Student: The target is an MmcQ/YjbR family DNA-binding protein from Amycolatopsis: MLEPAEVRRIAMALPEVTEAGEGTTPCFQVRRRTFAALVADGTRAHLHLKEADVRAAVEEDPAVFSGQIRQRRLLLEVDLATVDPELFRGLTERAWAWRAPRRLADAGGR

The starting nanobody, numbered sequentially, is: DVQLQESGGGLVQAGGSLRLSCAASGSFSSLASVGWWRQAPGKEREFVARIWSSGTIELADSVKGRFTISIDSAENTLALQMNRLKPEDTAVYYCFAEFFRRYWGQGTQVTVSS

Predicted complex (target, then binder):
């Protein structure tokens, strides 16, 4: 079980992350690019990952993960009630790394 | 599958330094996190250090200020620099890599004499 507050904590701990959006659907951005969002009143999350990562997650556990098309992009949708918290953190970290500018992602690795 | 091979362990006097290395058969960039755990005689395996794919570093409280973790992406190796070693740091140190599954190396012995 991941609570919305823990999702926010994970996302906001990453370099140069800002929170945007309204009410119960905040999104988390690095340099104005969204990498994560809370959806469905905080019961699910969307992660902006490479298509290969999305497909791998769905194949690994389709009860927890599903693909979602938004604005012609494949996103990972995550059931926060059932996801393993460390796996969710790992996926969120990868989402940030993919969306962040390469210079920032390299510096964060220091 | 990721295969991991540790090196650099050995015997050192308290106050000394050692540098552990971990070579991987696959790219670290395909993983969510990589790091080190250790197991002292008669104790459970414990977390030491981790680098997440974002570059975020976590260190156990017992090693903060003394250990540094890093990746050399050109050589695809993970390193653990251990300074100001104490007898309490004596353990088998395991490299790990994780995405949907966790992969472990065989371990390398570090012995710190008082």
């Amino acid at each position: 079980m991941l609570e919305p507050a823990e999702v926010r904590r994970i996302a906001m701990a990453l370099p140069e992350v800002t929170e945007a959006g309204e009410g119960t659907t905040p999104c988390f951005q690095v340099r104005r690019r969204t990498f994560a969002a809370l959806v469905a009143d905080g019961t699910r999350a969307h992660l902006h990952l490479k298509e290969a990562d999305v497909r791998a997650a769905v194949e690994e556990d389709p009860a927890v993960f599903s693909g979602q098309i938004r604005q012609r992009r494949l996103l990972l949708e995550v059931d926060l009630a059932t996801v393993d918290p460390e796996l969710f953190r790992g996926l969120t970290e990868r989402a940030w790394a993919w969306r962040a500018p390469r210079r920032l992602a390299d510096a964060g690795g220091r | 599958d990721v295969q991991l091979q540790e090196s650099g362990g050995g015997l050192v006097q308290a106050g000394g330094s050692l540098r552990l290395s971990c070579a991987a058969s696959g790219s670290f960039s395909s993983l969510a996190s990589v790091g080190w755990w250790r197991q002292a005689p008669g104790k459970e395996r414990e977390f030491v250090a981790r680098i997440w794919s974002s570059g975020t570093i976590e260190l156990a409280d017992s090693v903060k200020g003394r250990f540094t973790i890093s990746i050399d992406s050109a050589e695809n190796t993970l390193a653990l620099q251990m300074n100001r070693l104490k007898p309490e740091d004596t353990a088998v140190y395991y490299c790990f890599a994780e995405f949907f599954r966790r992969y472990w190396g065989q371990g390398t012995q570090v012995t710190v004499s008082s």

All structures and binding changes here are computed, and none is confirmed by measurement.

The first step changes the binder's CDR1, S to D at position 30 and A to N at position 32. S30 grazes the target's R94, and A32 rests on its G90. Is the interaction likely to be reinforced?

Tutor: Yes, likely reinforced, and this becomes the reference. D30 still only grazes R94, while the longer N32 reaches both G90 and R94. That reach may help, as may an acid near arginine, but neither substitution is tested alone.

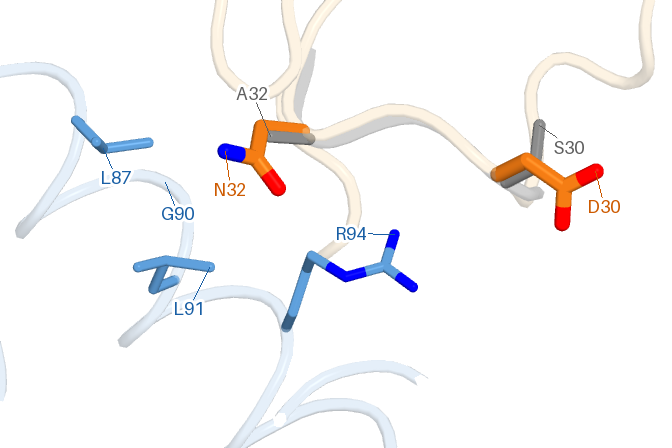
S30D and A32N beside target G90 and R94, with old side chains gray, new ones orange and target residues blue. The close-ups each come from a single predicted structure, whose polar contacts are dashed; the description keeps to bonds found in a majority of the models.

Student: Next is E to R at position 98, in CDR3, where the glutamate lies near the target's E86. Tell me plainly whether it helps or harms.

Tutor: It is predicted to help, and joins the reference. R98 forms salt bridges with target D84 and E86 and lies against L87. Binder R102 also gains a bridge to D84, though N32 loses its packing on R94. Turning repulsion into attraction at this acidic patch probably explains the gain.

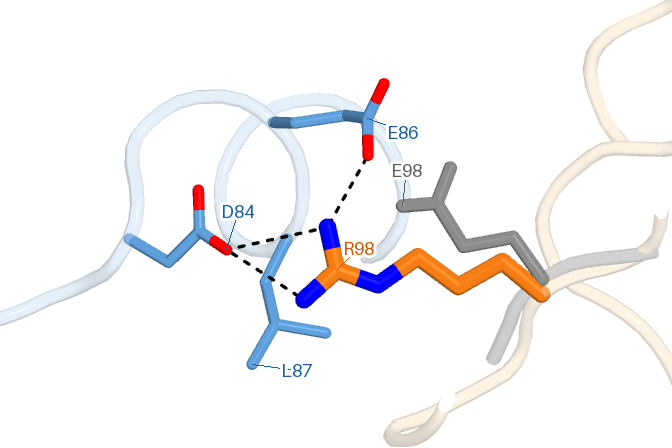
E98R with target D84, E86 and L87.

Student: Take F to Y at position 100, in CDR3. The ring sits against target A56, A57, E60, L87 and L91. How would you describe the impact?

Tutor: Negative, most likely, so F100 stays. Tyrosine keeps those neighbors and adds hydrogen bonds to the target backbone at D53 and A57. Those bonds may not repay the cost of stripping water from a hydroxyl in this largely nonpolar site.

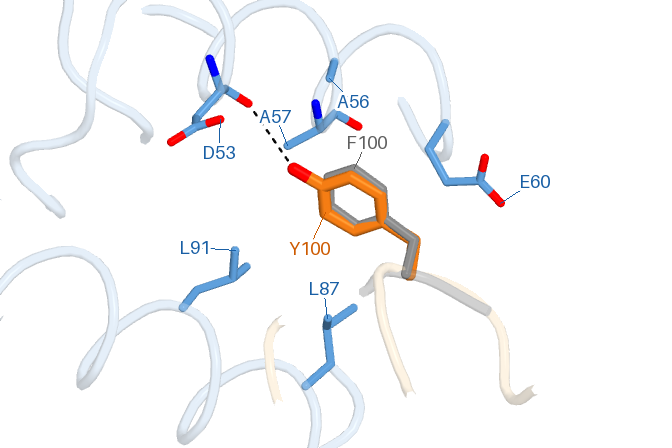
F100Y with target D53, A56, A57, E60, L87 and L91.

Student: Now W to Q at position 52, in CDR2, with R to M at position 98. W52 covers target R89, G90 and E93, and R98 bridges D84 and E86. Does the binder bind better?

Tutor: No, it is predicted to be far worse, with no reliable bound arrangement. The pair removes both a broad ring and a positive charge, and this step cannot divide the blame.

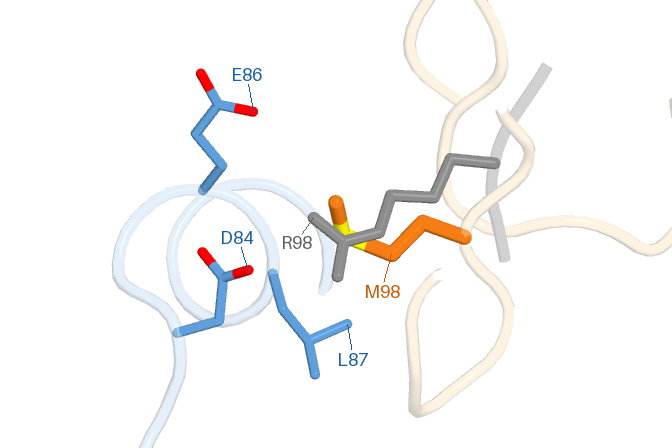
R98M with target D84, E86 and L87.

Student: What about W to R at position 52 alone, replacing the ring over target R89, G90 and E93? Is the interaction likely to be reinforced?

Tutor: No, likely badly undermined, and the binder finds no convincing placement. Glycine has no side chain, so G90 leaves a flat spot on the target helix. Tryptophan probably covers it in a way flexible arginine cannot.

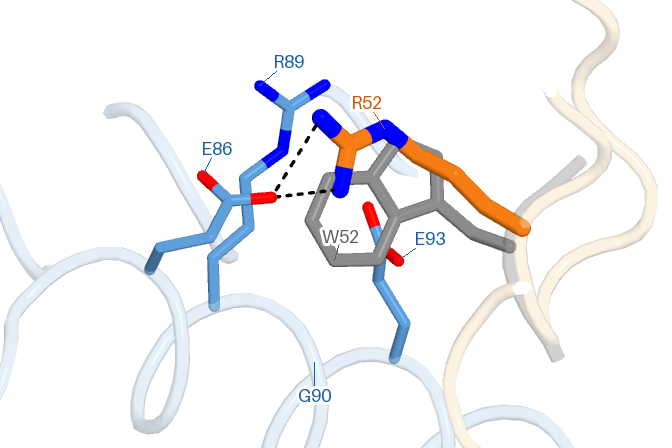
W52R with target E86, R89, G90 and E93.

Student: Then S to I at position 54, in CDR2. The serine hydrogen-bonds to target E93 and nestles against it and W96. Does that help or harm?

Tutor: Neither, really, in the prediction, so the reference stands. I54 touches both residues without the hydrogen bond, and binder S53 loses its contacts with target R94. Added nonpolar surface may roughly offset these losses.

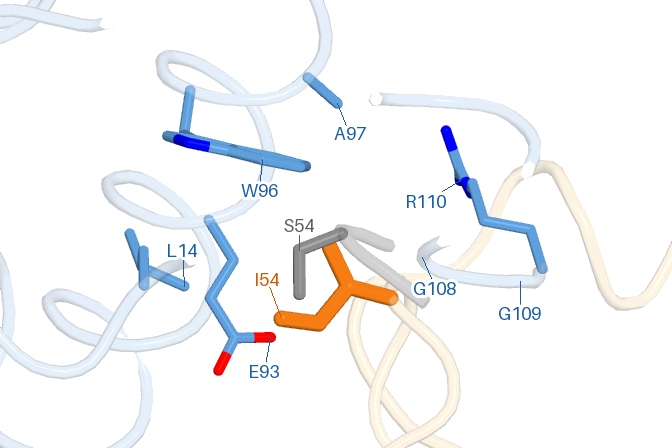
S54I with target residues including L14, E93 and W96.

Student: How would you describe the impact of W to N at position 52, again in place of the ring on target R89, G90 and E93?

Tutor: Strongly negative, most likely, with no dependable model of the complex. A small polar residue fares as poorly as a long charged one, which suggests that the broad ring itself matters. W52 stays.

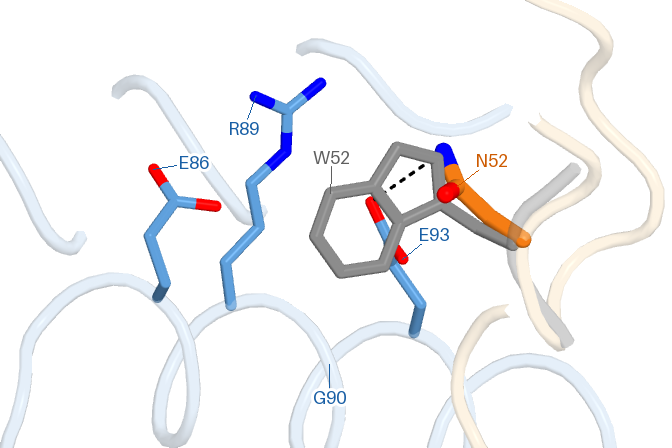
W52N with target E86, R89, G90 and E93.

Student: This step pairs S to K at position 54 with R to K at position 102, in CDR3. S54 contacts target E93 and W96, and R102 bridges D84 and E86. Does the binder bind better?

Tutor: No, the prediction is far worse, and the docking is too uncertain to read contacts from. Lysine may crowd position 54, or fail to span two acids as arginine's forked tip does. Either substitution could be responsible.

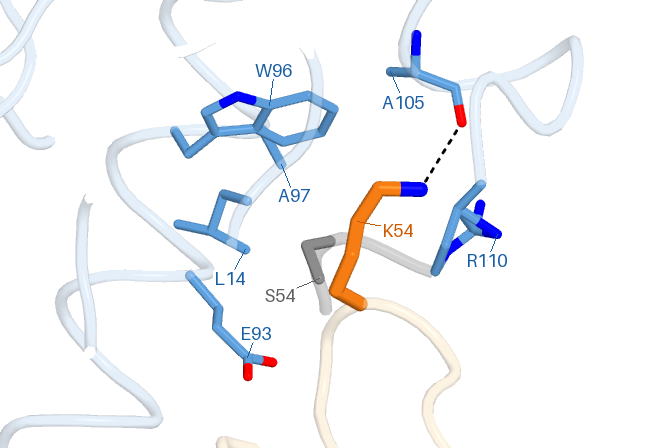
S54K with target residues including L14, E93 and W96.

Student: Consider R to I at position 101, in CDR3, where the arginine only brushes target E60. Is the interaction likely to be reinforced?

Tutor: No, likely undermined, and by a lot, so R101 stays. I101 brushes E60 too, so the contacts don't explain it. Longer-range charge attraction or the loop's shape might be involved.

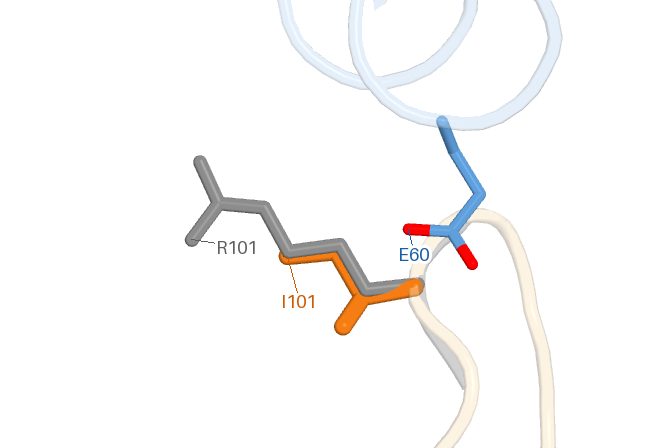
R101I with target E60, the old binder laid onto the new pose.

Student: Tell me whether S to D at position 54 helps or harms, given the serine's hydrogen bond to target E93 and its contact with W96.

Tutor: It is predicted to harm greatly, leaving no trustworthy bound position. Aspartate would set a negative charge beside E93. Since neutral isoleucine is tolerated here, repulsion is a likelier cause than the missing hydroxyl.

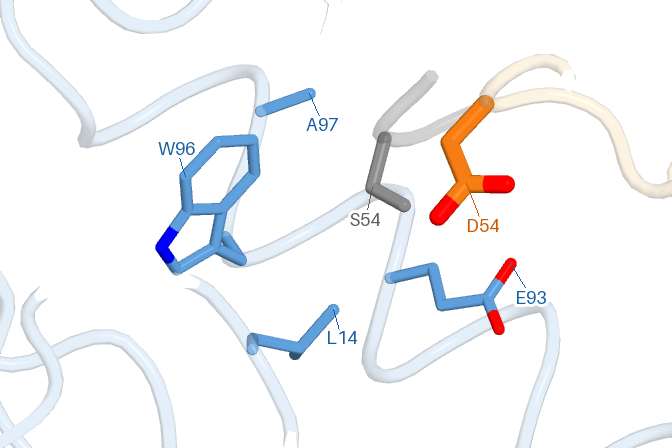
S54D with target L14, E93, W96 and A97.

Student: Next comes G to N at position 55, in CDR2, which has only faint contact with target G108. What is the impact?

Tutor: Negligible, most likely, and G55 remains. N55 hydrogen-bonds to the target backbone at A105 and D106 and leans on G108, while binder S53 stops packing against R94. Bonds near the target's chain end may be worth little more than the bonds to water they replace.

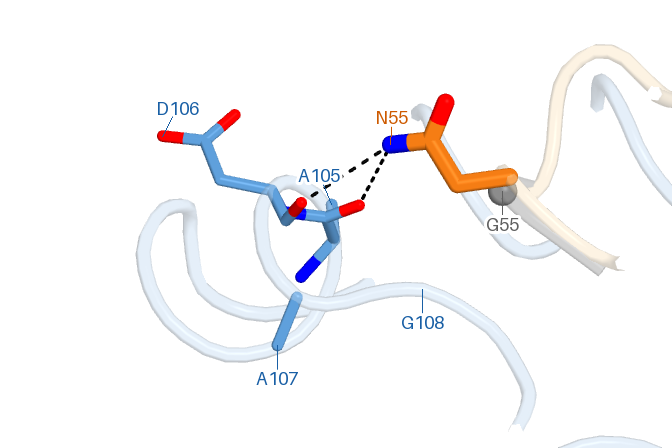
G55N with target A105, D106, A107 and G108.

Student: Now S to I at position 53, in CDR2. The serine lies against target R94 and hydrogen-bonds to its backbone. Does the binder bind better?

Tutor: Yes, far better by prediction, and this is the new reference. I53 gives up that bond but packs against both E93 and R94, and binder D30 gains a backbone hydrogen bond with R94. Long charged side chains have nonpolar stems, which isoleucine probably covers better than serine does.

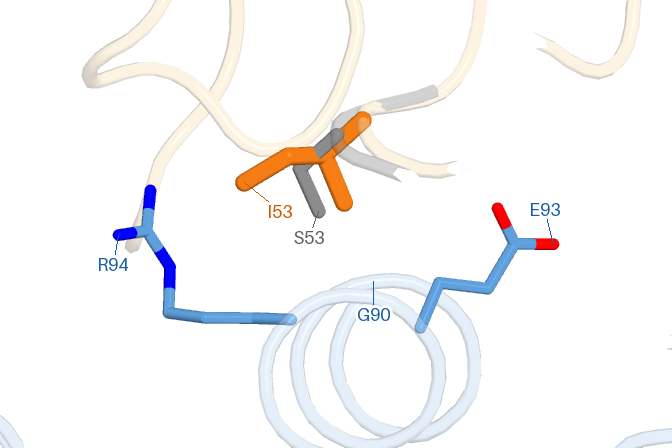
S53I with target G90, E93 and R94.

Student: Is the interaction likely to be reinforced by R to D at position 102, where the arginine bridges target D84 and E86?

Tutor: No, likely undermined, so R102 stays. D102 makes no lasting contact, and binder R98 comes away from target L87. As at position 98, the acidic patch seems to prefer arginine to another acid.

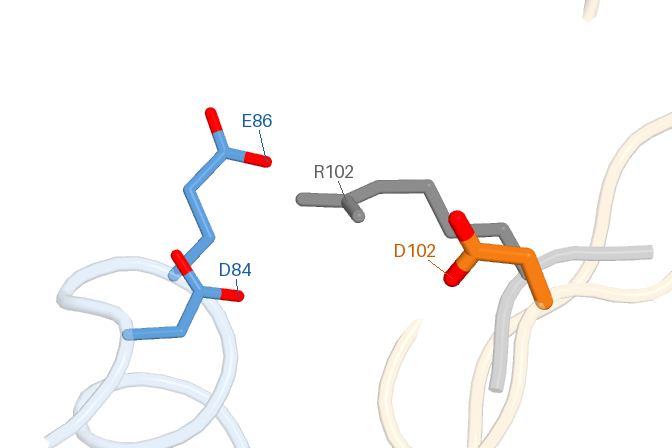
R102D with target D84 and E86.

Student: Take R to H at position 50, in CDR2, which forms a salt bridge with target E86. Does it help or harm?

Tutor: Neither, really, as modelled, and the reference keeps R50. The shorter histidine hardly reaches E86. That bridge may be dispensable because binder R98 and R102 already pair with the same acid.

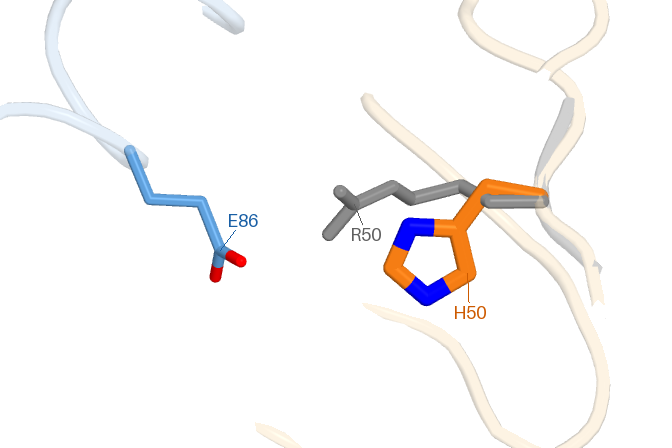
R50H with target E86.

Student: How would you describe the impact of N to G at position 32? In the current reference, N32 rests on target G90 and hydrogen-bonds to R94.

Tutor: Strongly negative, most likely. G32 scarcely meets G90 and loses the bond to R94. Binder I53 gains a backbone hydrogen bond with target E93, but S54 leaves W96. Removing the side chain probably opens a gap and may loosen CDR1.

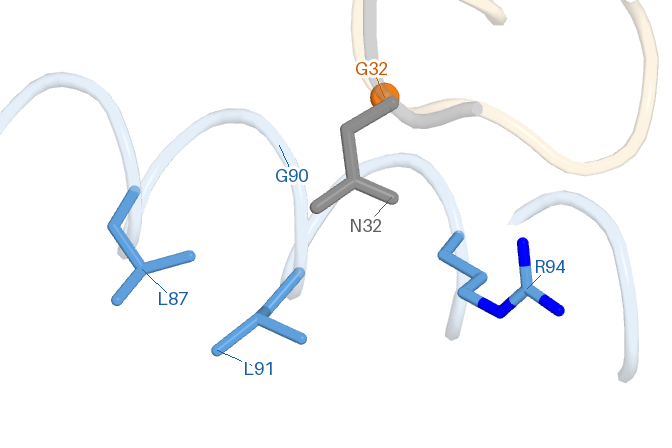
N32G with target L87, G90, L91 and R94.

Student: And N to I at position 32, replacing those same contacts with target G90 and R94? Does the binder bind better?

Tutor: No, it is predicted to be worse, though less so than with glycine. I32 packs against target L87 and G90, and binder W52 gains contact with E86, but the bond to R94 goes and S54 again leaves W96. Bulk seems to make up for only part of what asparagine offers, so N32 stays.

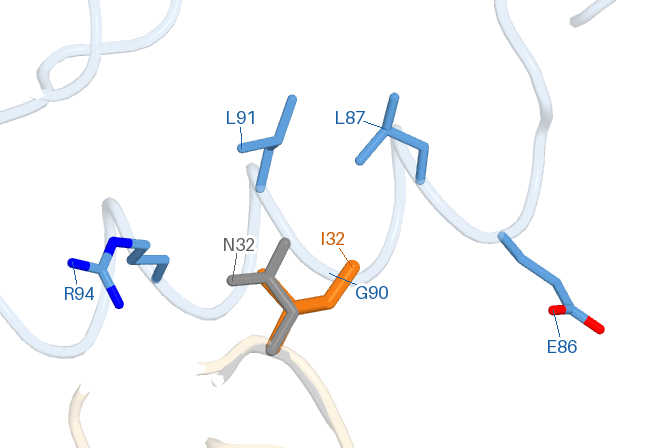
N32I with target E86, L87, G90, L91 and R94.

Student: Here are T to V at position 56, in CDR2, and R to Y at position 98. T56 skims target R89, E93 and G108, while R98 bridges D84 and E86 and touches L87. Is the interaction likely to be reinforced?

Tutor: No, likely severely undermined. V56 skims only R89 and G108. Y98 hydrogen-bonds to D84 and lies against E86 and L87, but cannot form salt bridges. I suspect the lost charge, although the valine may contribute.

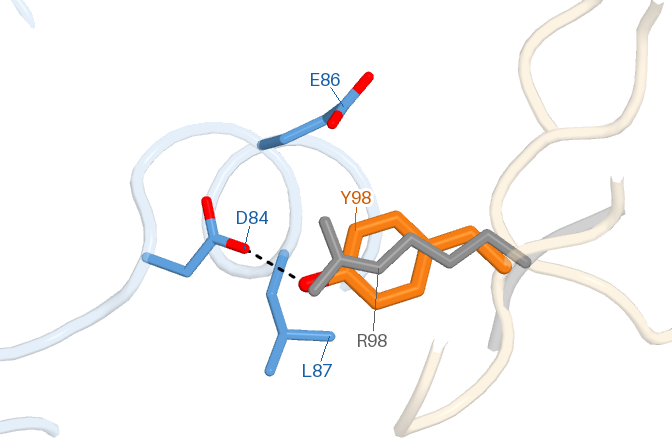
R98Y with target D84, E86 and L87.

Student: Now S to M at position 54, with F to R at position 100. S54 contacts target E93 and W96, and F100 sits among A56, A57, E60, L87 and L91. Do they help or harm?

Tutor: Together they are predicted to harm greatly. M54 extends to target L14, P15 and G108 but loses the side-chain bond to E93. R100 bridges E60 but leaves L91. Binder F28, L31 and I51 pick up target R110, while W52 loses E93 and I53 loses R94. A charge in the nonpolar site may unsettle the fit, though neither substitution is isolated.

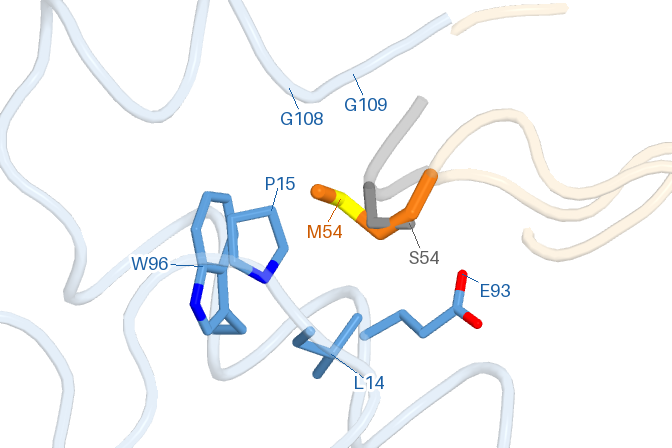
S54M with target L14, P15, E93, W96, G108 and G109.

Student: What is the impact of N to D at position 32 with R to Q at position 102? N32 contacts target G90 and R94, and R102 bridges D84 and E86.

Tutor: Strongly negative, most likely. D32 stays on G90 and forms a salt bridge with R94, and binder F28, L31 and I71 reach target R110. However, Q102 holds no stable contact, and binder R98 loses its bridge to E86. Weaker pairing with the acidic patch is plausible, but D32 may share the blame.

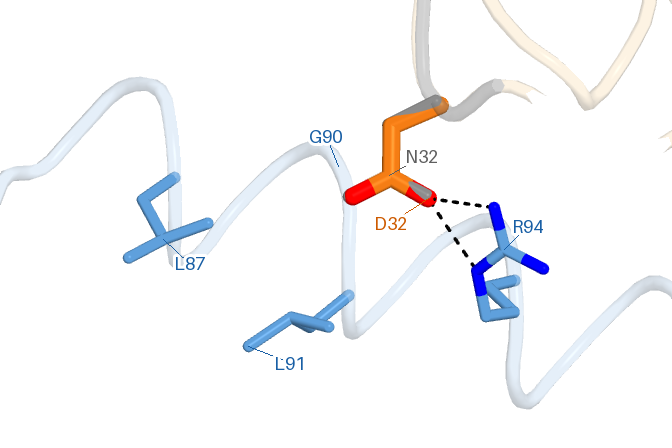
N32D with target L87, G90, L91 and R94.

Student: Which design comes out best overall?

Tutor: The reference carrying S to D at position 30, A to N at position 32, S to I at position 53 and E to R at position 98. It is predicted to bind far better than the start, with a confidently modelled interface.

Its sequence is: DVQLQESGGGLVQAGGSLRLSCAASGSFSDLNSVGWWRQAPGKEREFVARIWISGTIELADSVKGRFTISIDSAENTLALQMNRLKPEDTAVYYCFARFFRRYWGQGTQVTVSS

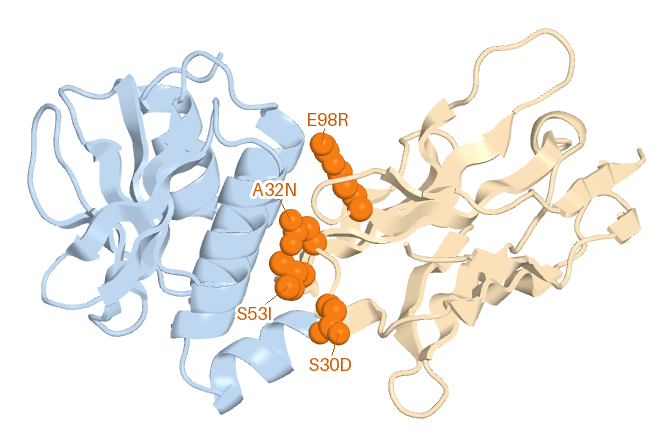
The whole final complex, with the target pale blue, the binder pale orange and side chains that differ from the start as orange spheres.

Student: So what does this target want from a binder?

Tutor: The predictions favor close cover of the target helix running through G90, E93 and R94. That means tryptophan at binder position 52, nonpolar isoleucine at 53, and asparagine at 32 to touch G90 and hydrogen-bond to R94. In CDR3 they favor arginines at 98 and 102 facing target D84 and E86, and phenylalanine at 100 in the nonpolar site around A56, A57, L87 and L91. Binder R101 also appears important despite its slight contact.

There is some latitude for histidine at binder position 50, isoleucine at 54 and asparagine at 55. The predictions argue against acids at 54, 98 or 102, losing the ring at 52, glycine or isoleucine at 32, and adding a hydroxyl at 100. A new hydrogen bond or salt bridge is not enough in itself, since several designs gain one with no predicted benefit.